Our target is a bacterial (2Fe-2S)-binding protein.

Here is its sequence: MVTTDDKRQVAVTIRHQGDERVHKLRRGLGFQALAAAAPTPIEFDCRAADCGICVIRVTEHPEHLSPPTTGERDFLTAMRAAPDERLACQCRVLGDVTVEVDDYGPG

And here is the starting minibinder: SDEYLEAMREIARNLVRRFEELLKQGKKGEEARELIQEANREFAALMKEVPSDELARKIRKIFKESHLRVKALAQ

The two are predicted to dock like this:
């Protein structure tokens, strides 16, 4: 049987502290699958839209992520998230996407 | 403005201290989860009162650091 893995793969570009890495991901999987395969700067804790540790800023193709879940929308509001922020633990990746992990700066 | 940062620092210190106490008692499951969820609610309540996005950003940093600390303790 011949697979079409290349046609079902999406490119996930993750930017952090001026670095950029491109990851391949099977379409429909979440950002946690990337973290299982290689180190990424995206941190996970609750995985239930309950802590916000996994927050990312979507810089290119936000429409390629699954719609926000109800819990995700509620927590993003509570944490005063910017309009381009999502909770990575709540996203399925449906097309190429670029995200950035904020280091919050000095403080 | 400093009172908001101090409030968040207190939330963070209490989370870490109480989590360490649960670990000493061998309680890692449901009780640890409930403790973390309480801290998450305190964070959300504080964020409703924060007067600026700059302060909110600093508070989010403190909150993230406390969660990473707790995650490290649990390993």
């Amino acid at each position: 049987m011949v697979t079409t893995d290349d046609k079902r793969q999406v490119a996930v570009t993750i930017r952090h502290q001026g670095d950029e890495r491109v990851h391949k991901l099977r379409r429909g999987l979440g950002f946690q699958a990337l973290a299982a395969a290689a180190p990424t700067p995206i941190e996970f804790d609750c995985r239930a839209a309950d802590c916000g540790i996994c927050v990312i800023r979507v810089t290119e193709h936000p429409e390629h992520l699954s719609p926000p879940t109800t819990g995700e929308r509620d927590f993003l509001t509570a944490m005063r998230a910017a309009p381009d922020e999502r909770l990575a633990c709540q996203c399925r990746v449906l097309g190429d996407v670029t995200v950035e992990v904020d280091d919050y700066g000095p403080g | 403005s400093d009172e908001y940062l101090e409030a968040m620092r207190e939330i963070a210190r209490n989370l870490v201290r109480r989590f360490e106490e649960l670990l000493k008692q061998g309680k890692k499951g449901e009780e640890a989860r409930e403790l973390i969820q309480e801290a998450n609610r305190e964070f959300a309540a504080l964020m409703k009162e924060v007067p600026s996005d700059e302060l909110a950003r600093k508070i989010r940093k403190i909150f993230k650091e406390s969660h990473l600390r707790v995650k490290a303790l649990a390993q």

Every structure and binding effect I describe is inferred by computation, not observed in an experiment.

We begin with A44R, in the binder's second helix, where alanine only grazes the target's A78. Per the model, binding moves upward, and this mutant becomes our baseline, the design we build on. The arginine rests against target F75 and A78, so in this setting its longer reach probably helps.

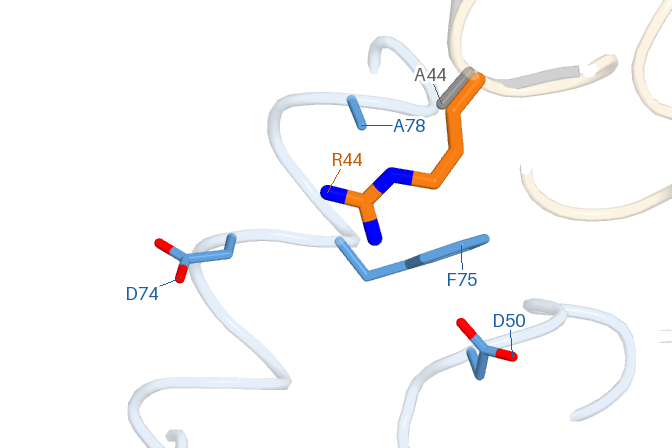
A44R, with the old side chain in gray, the new one in orange, and target D50, D74, F75 and A78 in blue. These views use one predicted model apiece and draw its polar contacts as dashes; some don't hold up in repeat predictions, and the text doesn't count them.

Now R44Q replaces that arginine, which lies against target F75 and A78, with glutamine. The predicted association seems to deteriorate, so we keep arginine. Glutamine touches the same residues, so the contacts don't explain the difference, though the lost charge or length may matter.

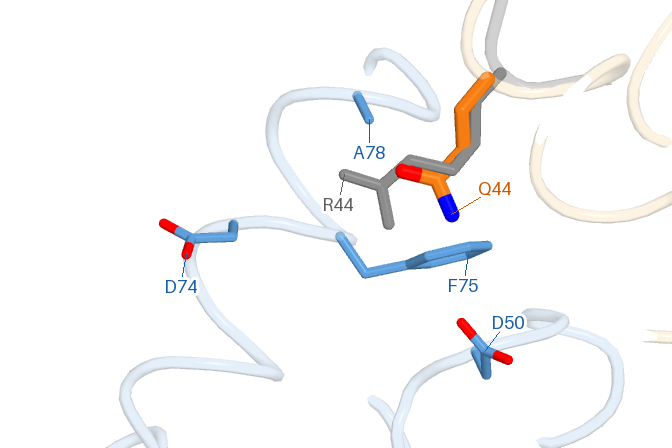
R44Q beside target D74, F75 and A78.

Let's pair N40T with R60V. The binder's N40, in helix two, hydrogen-bonds to target D50 and touches C51. Its R60, in helix three, lies against target M79, hydrogen-bonds to Y104 and forms a salt bridge with E85. With both mutations in place, the modelled binder falls far below the baseline, which stands. Threonine keeps only a bond to the D50 backbone, and valine only the M79 contact. Shortening these polar side chains probably costs too much, but we can't divide the blame.

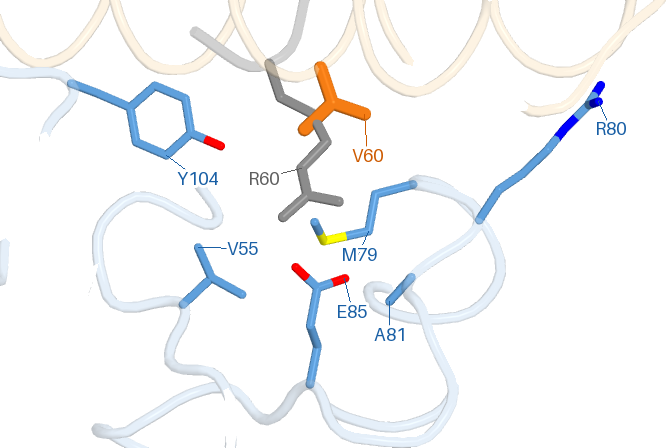
R60V among target M79, R80, E85 and Y104.

M47A changes a helix-two methionine that leans on target M79 and R80, and whose backbone hydrogen-bonds to R80. Computed binding drops steeply, and methionine stays. Alanine retains only M79, which suggests that the long, flexible side chain helps seat this part of the helix against R80.

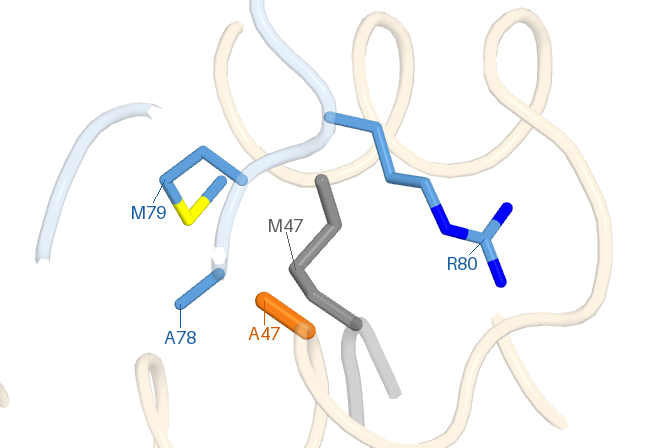
M47A next to target A78, M79 and R80.

Next come F43V and A56V. The helix-two phenylalanine touches target F75 and M79, and the helix-three alanine touches target R80. The predicted association seems to improve, and both valines join the baseline. V43 keeps M79, V56 keeps R80, and the binder's F63 now reaches target F75 and M79. Perhaps a smaller residue at 43 makes room for that ring, or V56 fits more snugly. Neither mutation is tested alone.

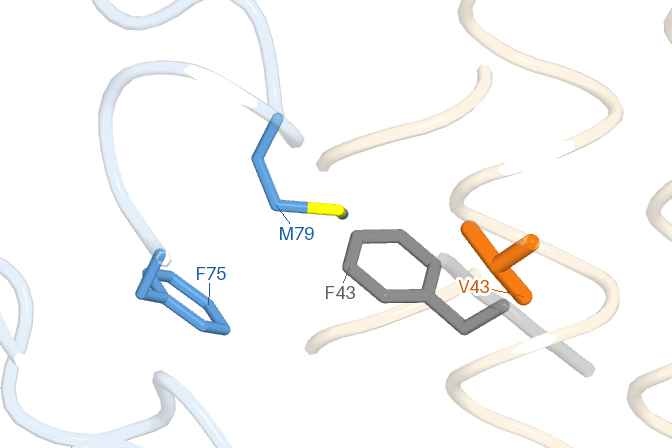
F43V with target F75 and M79.

Consider Q37R, where a helix-two glutamine just brushes target D50. With arginine in place, the modelled binder appears to match the baseline, so we leave glutamine there. Arginine forms a salt bridge with D50, but the binder's N40 loses a hydrogen bond to that same residue. We may simply be trading one interaction for another.

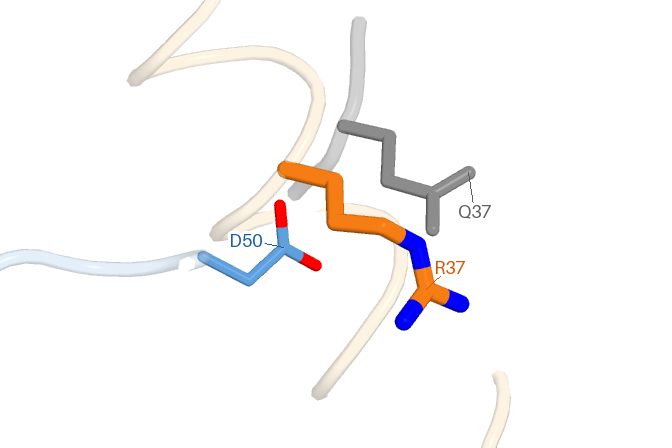
Q37R beside target D50.

Now we combine R60E, K61V and K64W in helix three. R60 engages target M79, E85 and Y104; K61 touches target Y104 and G107 and bonds to the G105 backbone; K64 rests on target I53. Per the model, binding moves sharply downward, and we keep none of them. No reliable pose emerges, so I can't give you new contacts. Plausibly, removing three positive charges and placing a glutamate near E85 suits this acidic surface poorly.

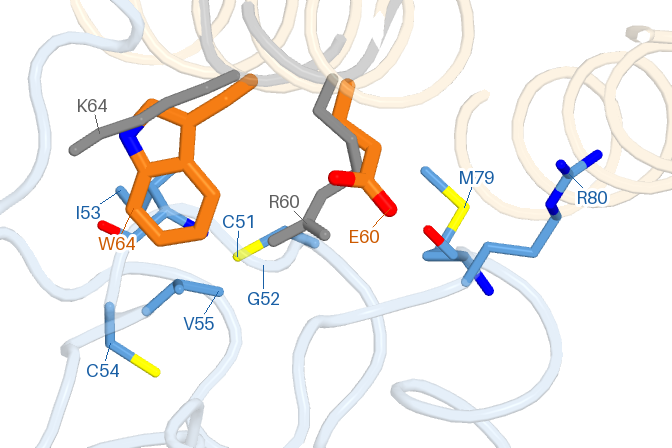
K64W and R60E, laid onto the earlier design's pose, with target C51, I53, M79 and R80.

Take R60K with F63Y. The arginine contacts target M79, E85 and Y104, while the helix-three phenylalanine sits against target C51, F75 and M79. The computed association seems to hold, and the baseline is unchanged. Lysine preserves the E85 salt bridge and bonds to the target's R80 backbone. Tyrosine preserves the ring's contacts and bonds to the C51 backbone. Keeping a positive charge and a large aromatic ring may be enough here.

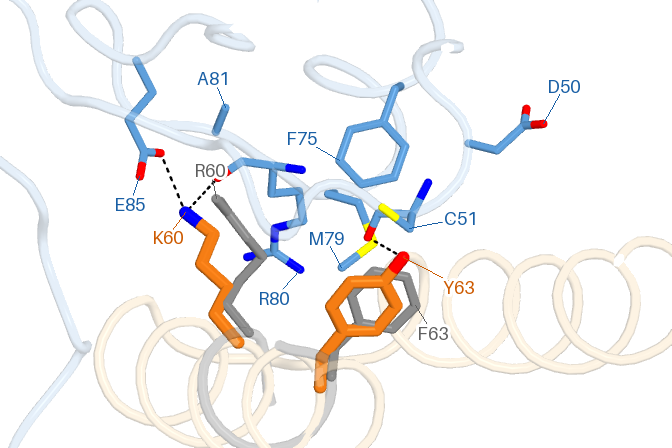
R60K and F63Y among target C51, F75, M79, R80 and E85.

This mutant carries F19Y in helix one, with A39S and R44A in helix two. Neither F19 nor A39 has a consistent target contact, and R44 by now touches only target A78. The binder is predicted to outbind the baseline, so all three go forward. Y19 and S39 still have no lasting contact, and A44 merely skims A78. Elsewhere, binder I36 gains packing against target D50, N40 against M79, and M47 against R80. The helix may settle differently, and arginine may have become dispensable once it lost F75, but the contacts don't identify the cause.

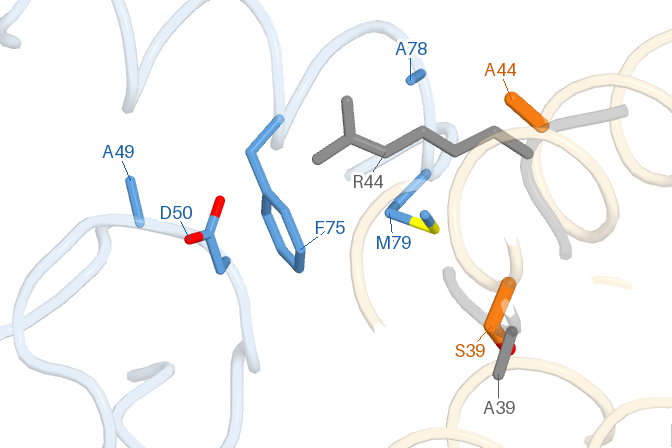
R44A and A39S with target D50, F75, A78 and M79.

Back in helix three, we have R57H, K61T and F63M. The binder's R57 pairs with target D102 and touches Y104, though it lies near the like charge of the target's own R57. K61 engages target Y104 and G105, and F63 covers target C51, F75 and M79. Modelled binding moves downward, and the baseline stays. Histidine loses the salt bridge, threonine the G105 bond, and methionine C51. Binder R60 also lets go of Y104, so several losses probably add up.

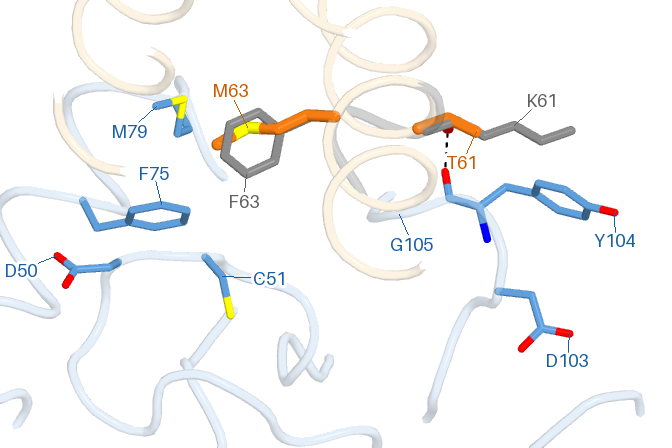
F63M and K61T with target C51, F75, M79, Y104 and G105.

What about S39A, V56A and F63H? Serine has no regular partner on the target, valine touches target R80, and phenylalanine spans target C51, F75 and M79. The predicted association deteriorates greatly, so we discard the set. A39 still has no partner and A56 still meets R80, but histidine holds only M79, and binder R60 leaves target Y104. A smaller, more polar ring may suit this hydrophobic patch poorly, although the other mutations could contribute.

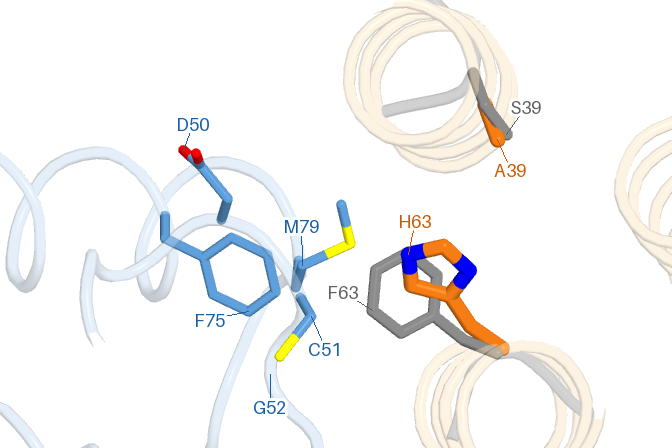
F63H and S39A with target C51, F75 and M79.

Here we make V50Q, V56M and L68H. V50, in the binder's loop, hydrogen-bonds through its backbone to target R80, which V56 also touches. L68, in helix three, lies against target E43 and I53. In the model, this binder underperforms the baseline by a wide margin and is set aside. Glutamine loses R80, methionine adds target M79, and histidine bonds to E43 but leaves I53. The whole pose shifts, bringing binder M8, I11 and N14 onto the target. Disturbing the fit around R80 is one possible cause.

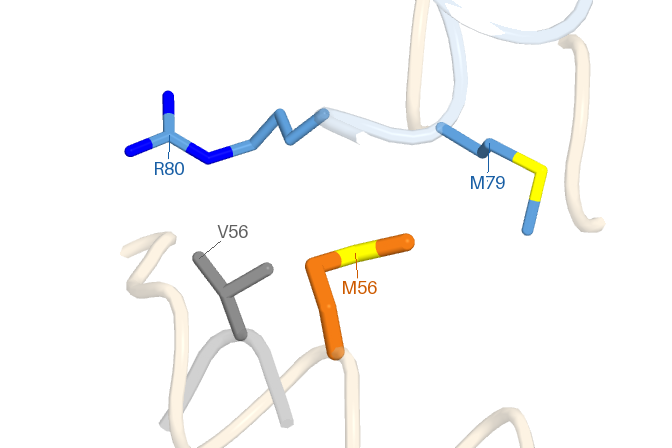
V56M beside target M79 and R80.

Now for R57G and K71Q, both in helix three. The arginine engages target D102 and Y104. The lysine forms a salt bridge with target E43, bonds to the F44 backbone and touches D45. Per the model, binding declines, so neither is kept. Glycine makes no stable contact, while glutamine hydrogen-bonds to E43 and F44 without the charge pairing. Losing the salt bridges is a likely explanation, and glycine may also loosen the helix.

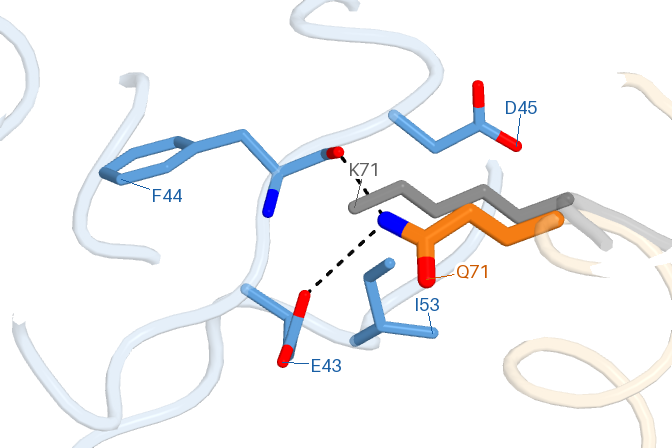
K71Q among target E43, F44, D45 and I53.

Let's look at M47F, V56M and K61L together. M47 sits against target M79 and R80, V56 against R80, and K61 against target Y104, with a bond to G105. The computed association seems to deteriorate badly, and we stay with the baseline. Phenylalanine leaves R80 for target F75 and A78, M56 adds M79, and leucine loses the G105 bond. Binder N40 and V43 both lose M79, so the bulkier residues may be crowding out their neighbors.

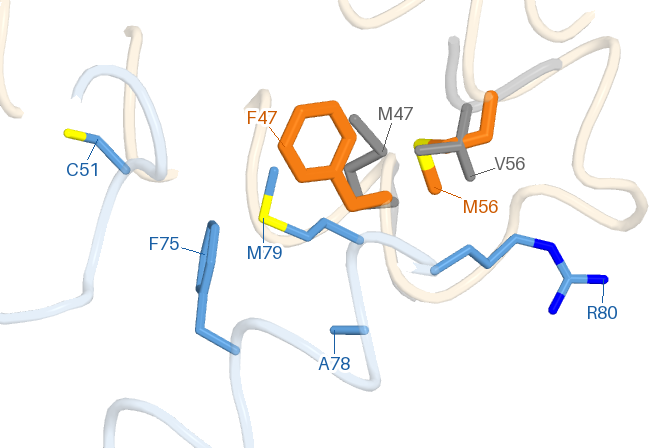
M47F and V56M, with the old binder laid onto the new pose, near target F75, A78, M79 and R80.

R57K and K64L alter the arginine that engages target D102 and Y104, and the lysine resting on target I53. With these in place, the modelled binder appears to underperform the baseline, and we adopt neither. Leucine touches more of the target, adding G52 and Y104, but K57 finds no steady partner, and binder R60 and K61 lose their bonds to Y104 and G105. The extra packing apparently doesn't repay those losses.

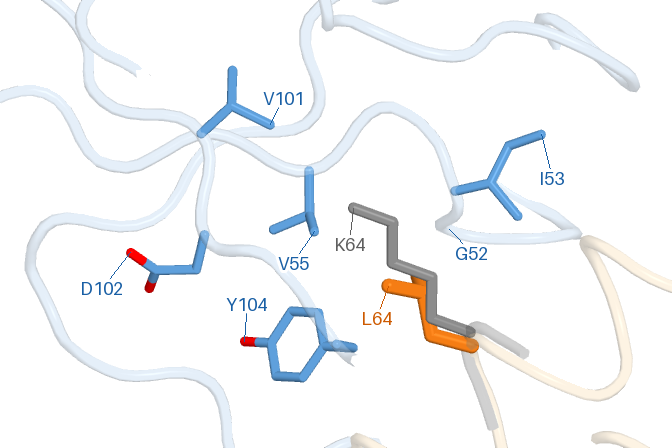
K64L with target G52, I53, D102 and Y104.

Then there is A44P with K71R. Alanine lightly touches target A78, and lysine engages target E43, F44 and D45. Predicted binding moves far downward, and the baseline stands. Arginine preserves the E43 salt bridge and proline rests on A78, yet binder I36, N40 and M47 lose packing against target D50, M79 and R80, respectively. Proline lacks the backbone hydrogen a helix needs, so I suspect it distorts helix two, though it isn't tested alone.

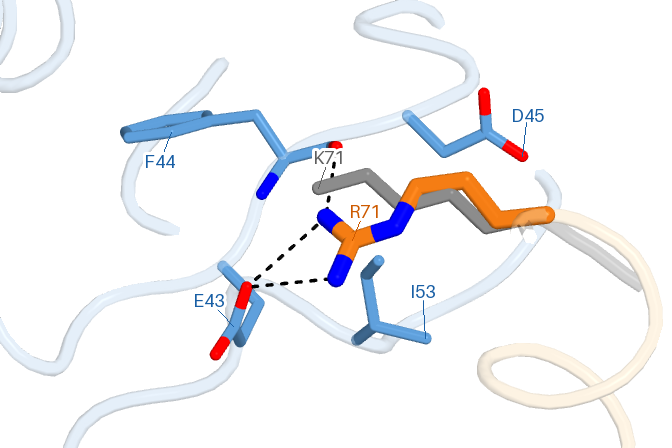
K71R among target E43, F44, D45 and I53.

Our best design, then, carries F19Y, A39S, F43V and A56V, with position 44 back at alanine. It is predicted to bind far better than the start, through a confidently modelled interface.

Here is its sequence: SDEYLEAMREIARNLVRRYEELLKQGKKGEEARELIQESNREVAALMKEVPSDELVRKIRKIFKESHLRVKALAQ

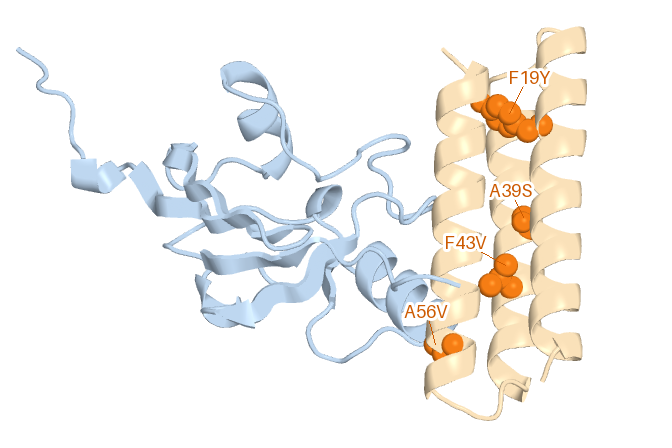
The whole final complex, with the target pale blue, the binder pale orange, and side chains that differ from the start as orange spheres.

So what does this target want? The predictions favor hydrophobic cover over its C51, F75 and M79, with a large aromatic ring at binder position 63 and a compact valine at 43. Around target R80, they favor methionine at 47, where the evidence is most direct, in the company of valines at 50 and 56 and aspartate at 53. Binder I36 and N40 meet target D50, and L68 covers target I53.

Around that core, the predictions favor positive side chains on the binder: arginine at 57 for target D102, arginine or lysine at 60 for E85, lysine at 61 for Y104 and G105, and lysine at 71 for E43. Most of these preferences come from combined mutations, so hold them loosely. What the predictions suggest avoiding is stripping those charges, shrinking 47, crowding target M79 and R80 with bulkier residues, or putting proline into helix two.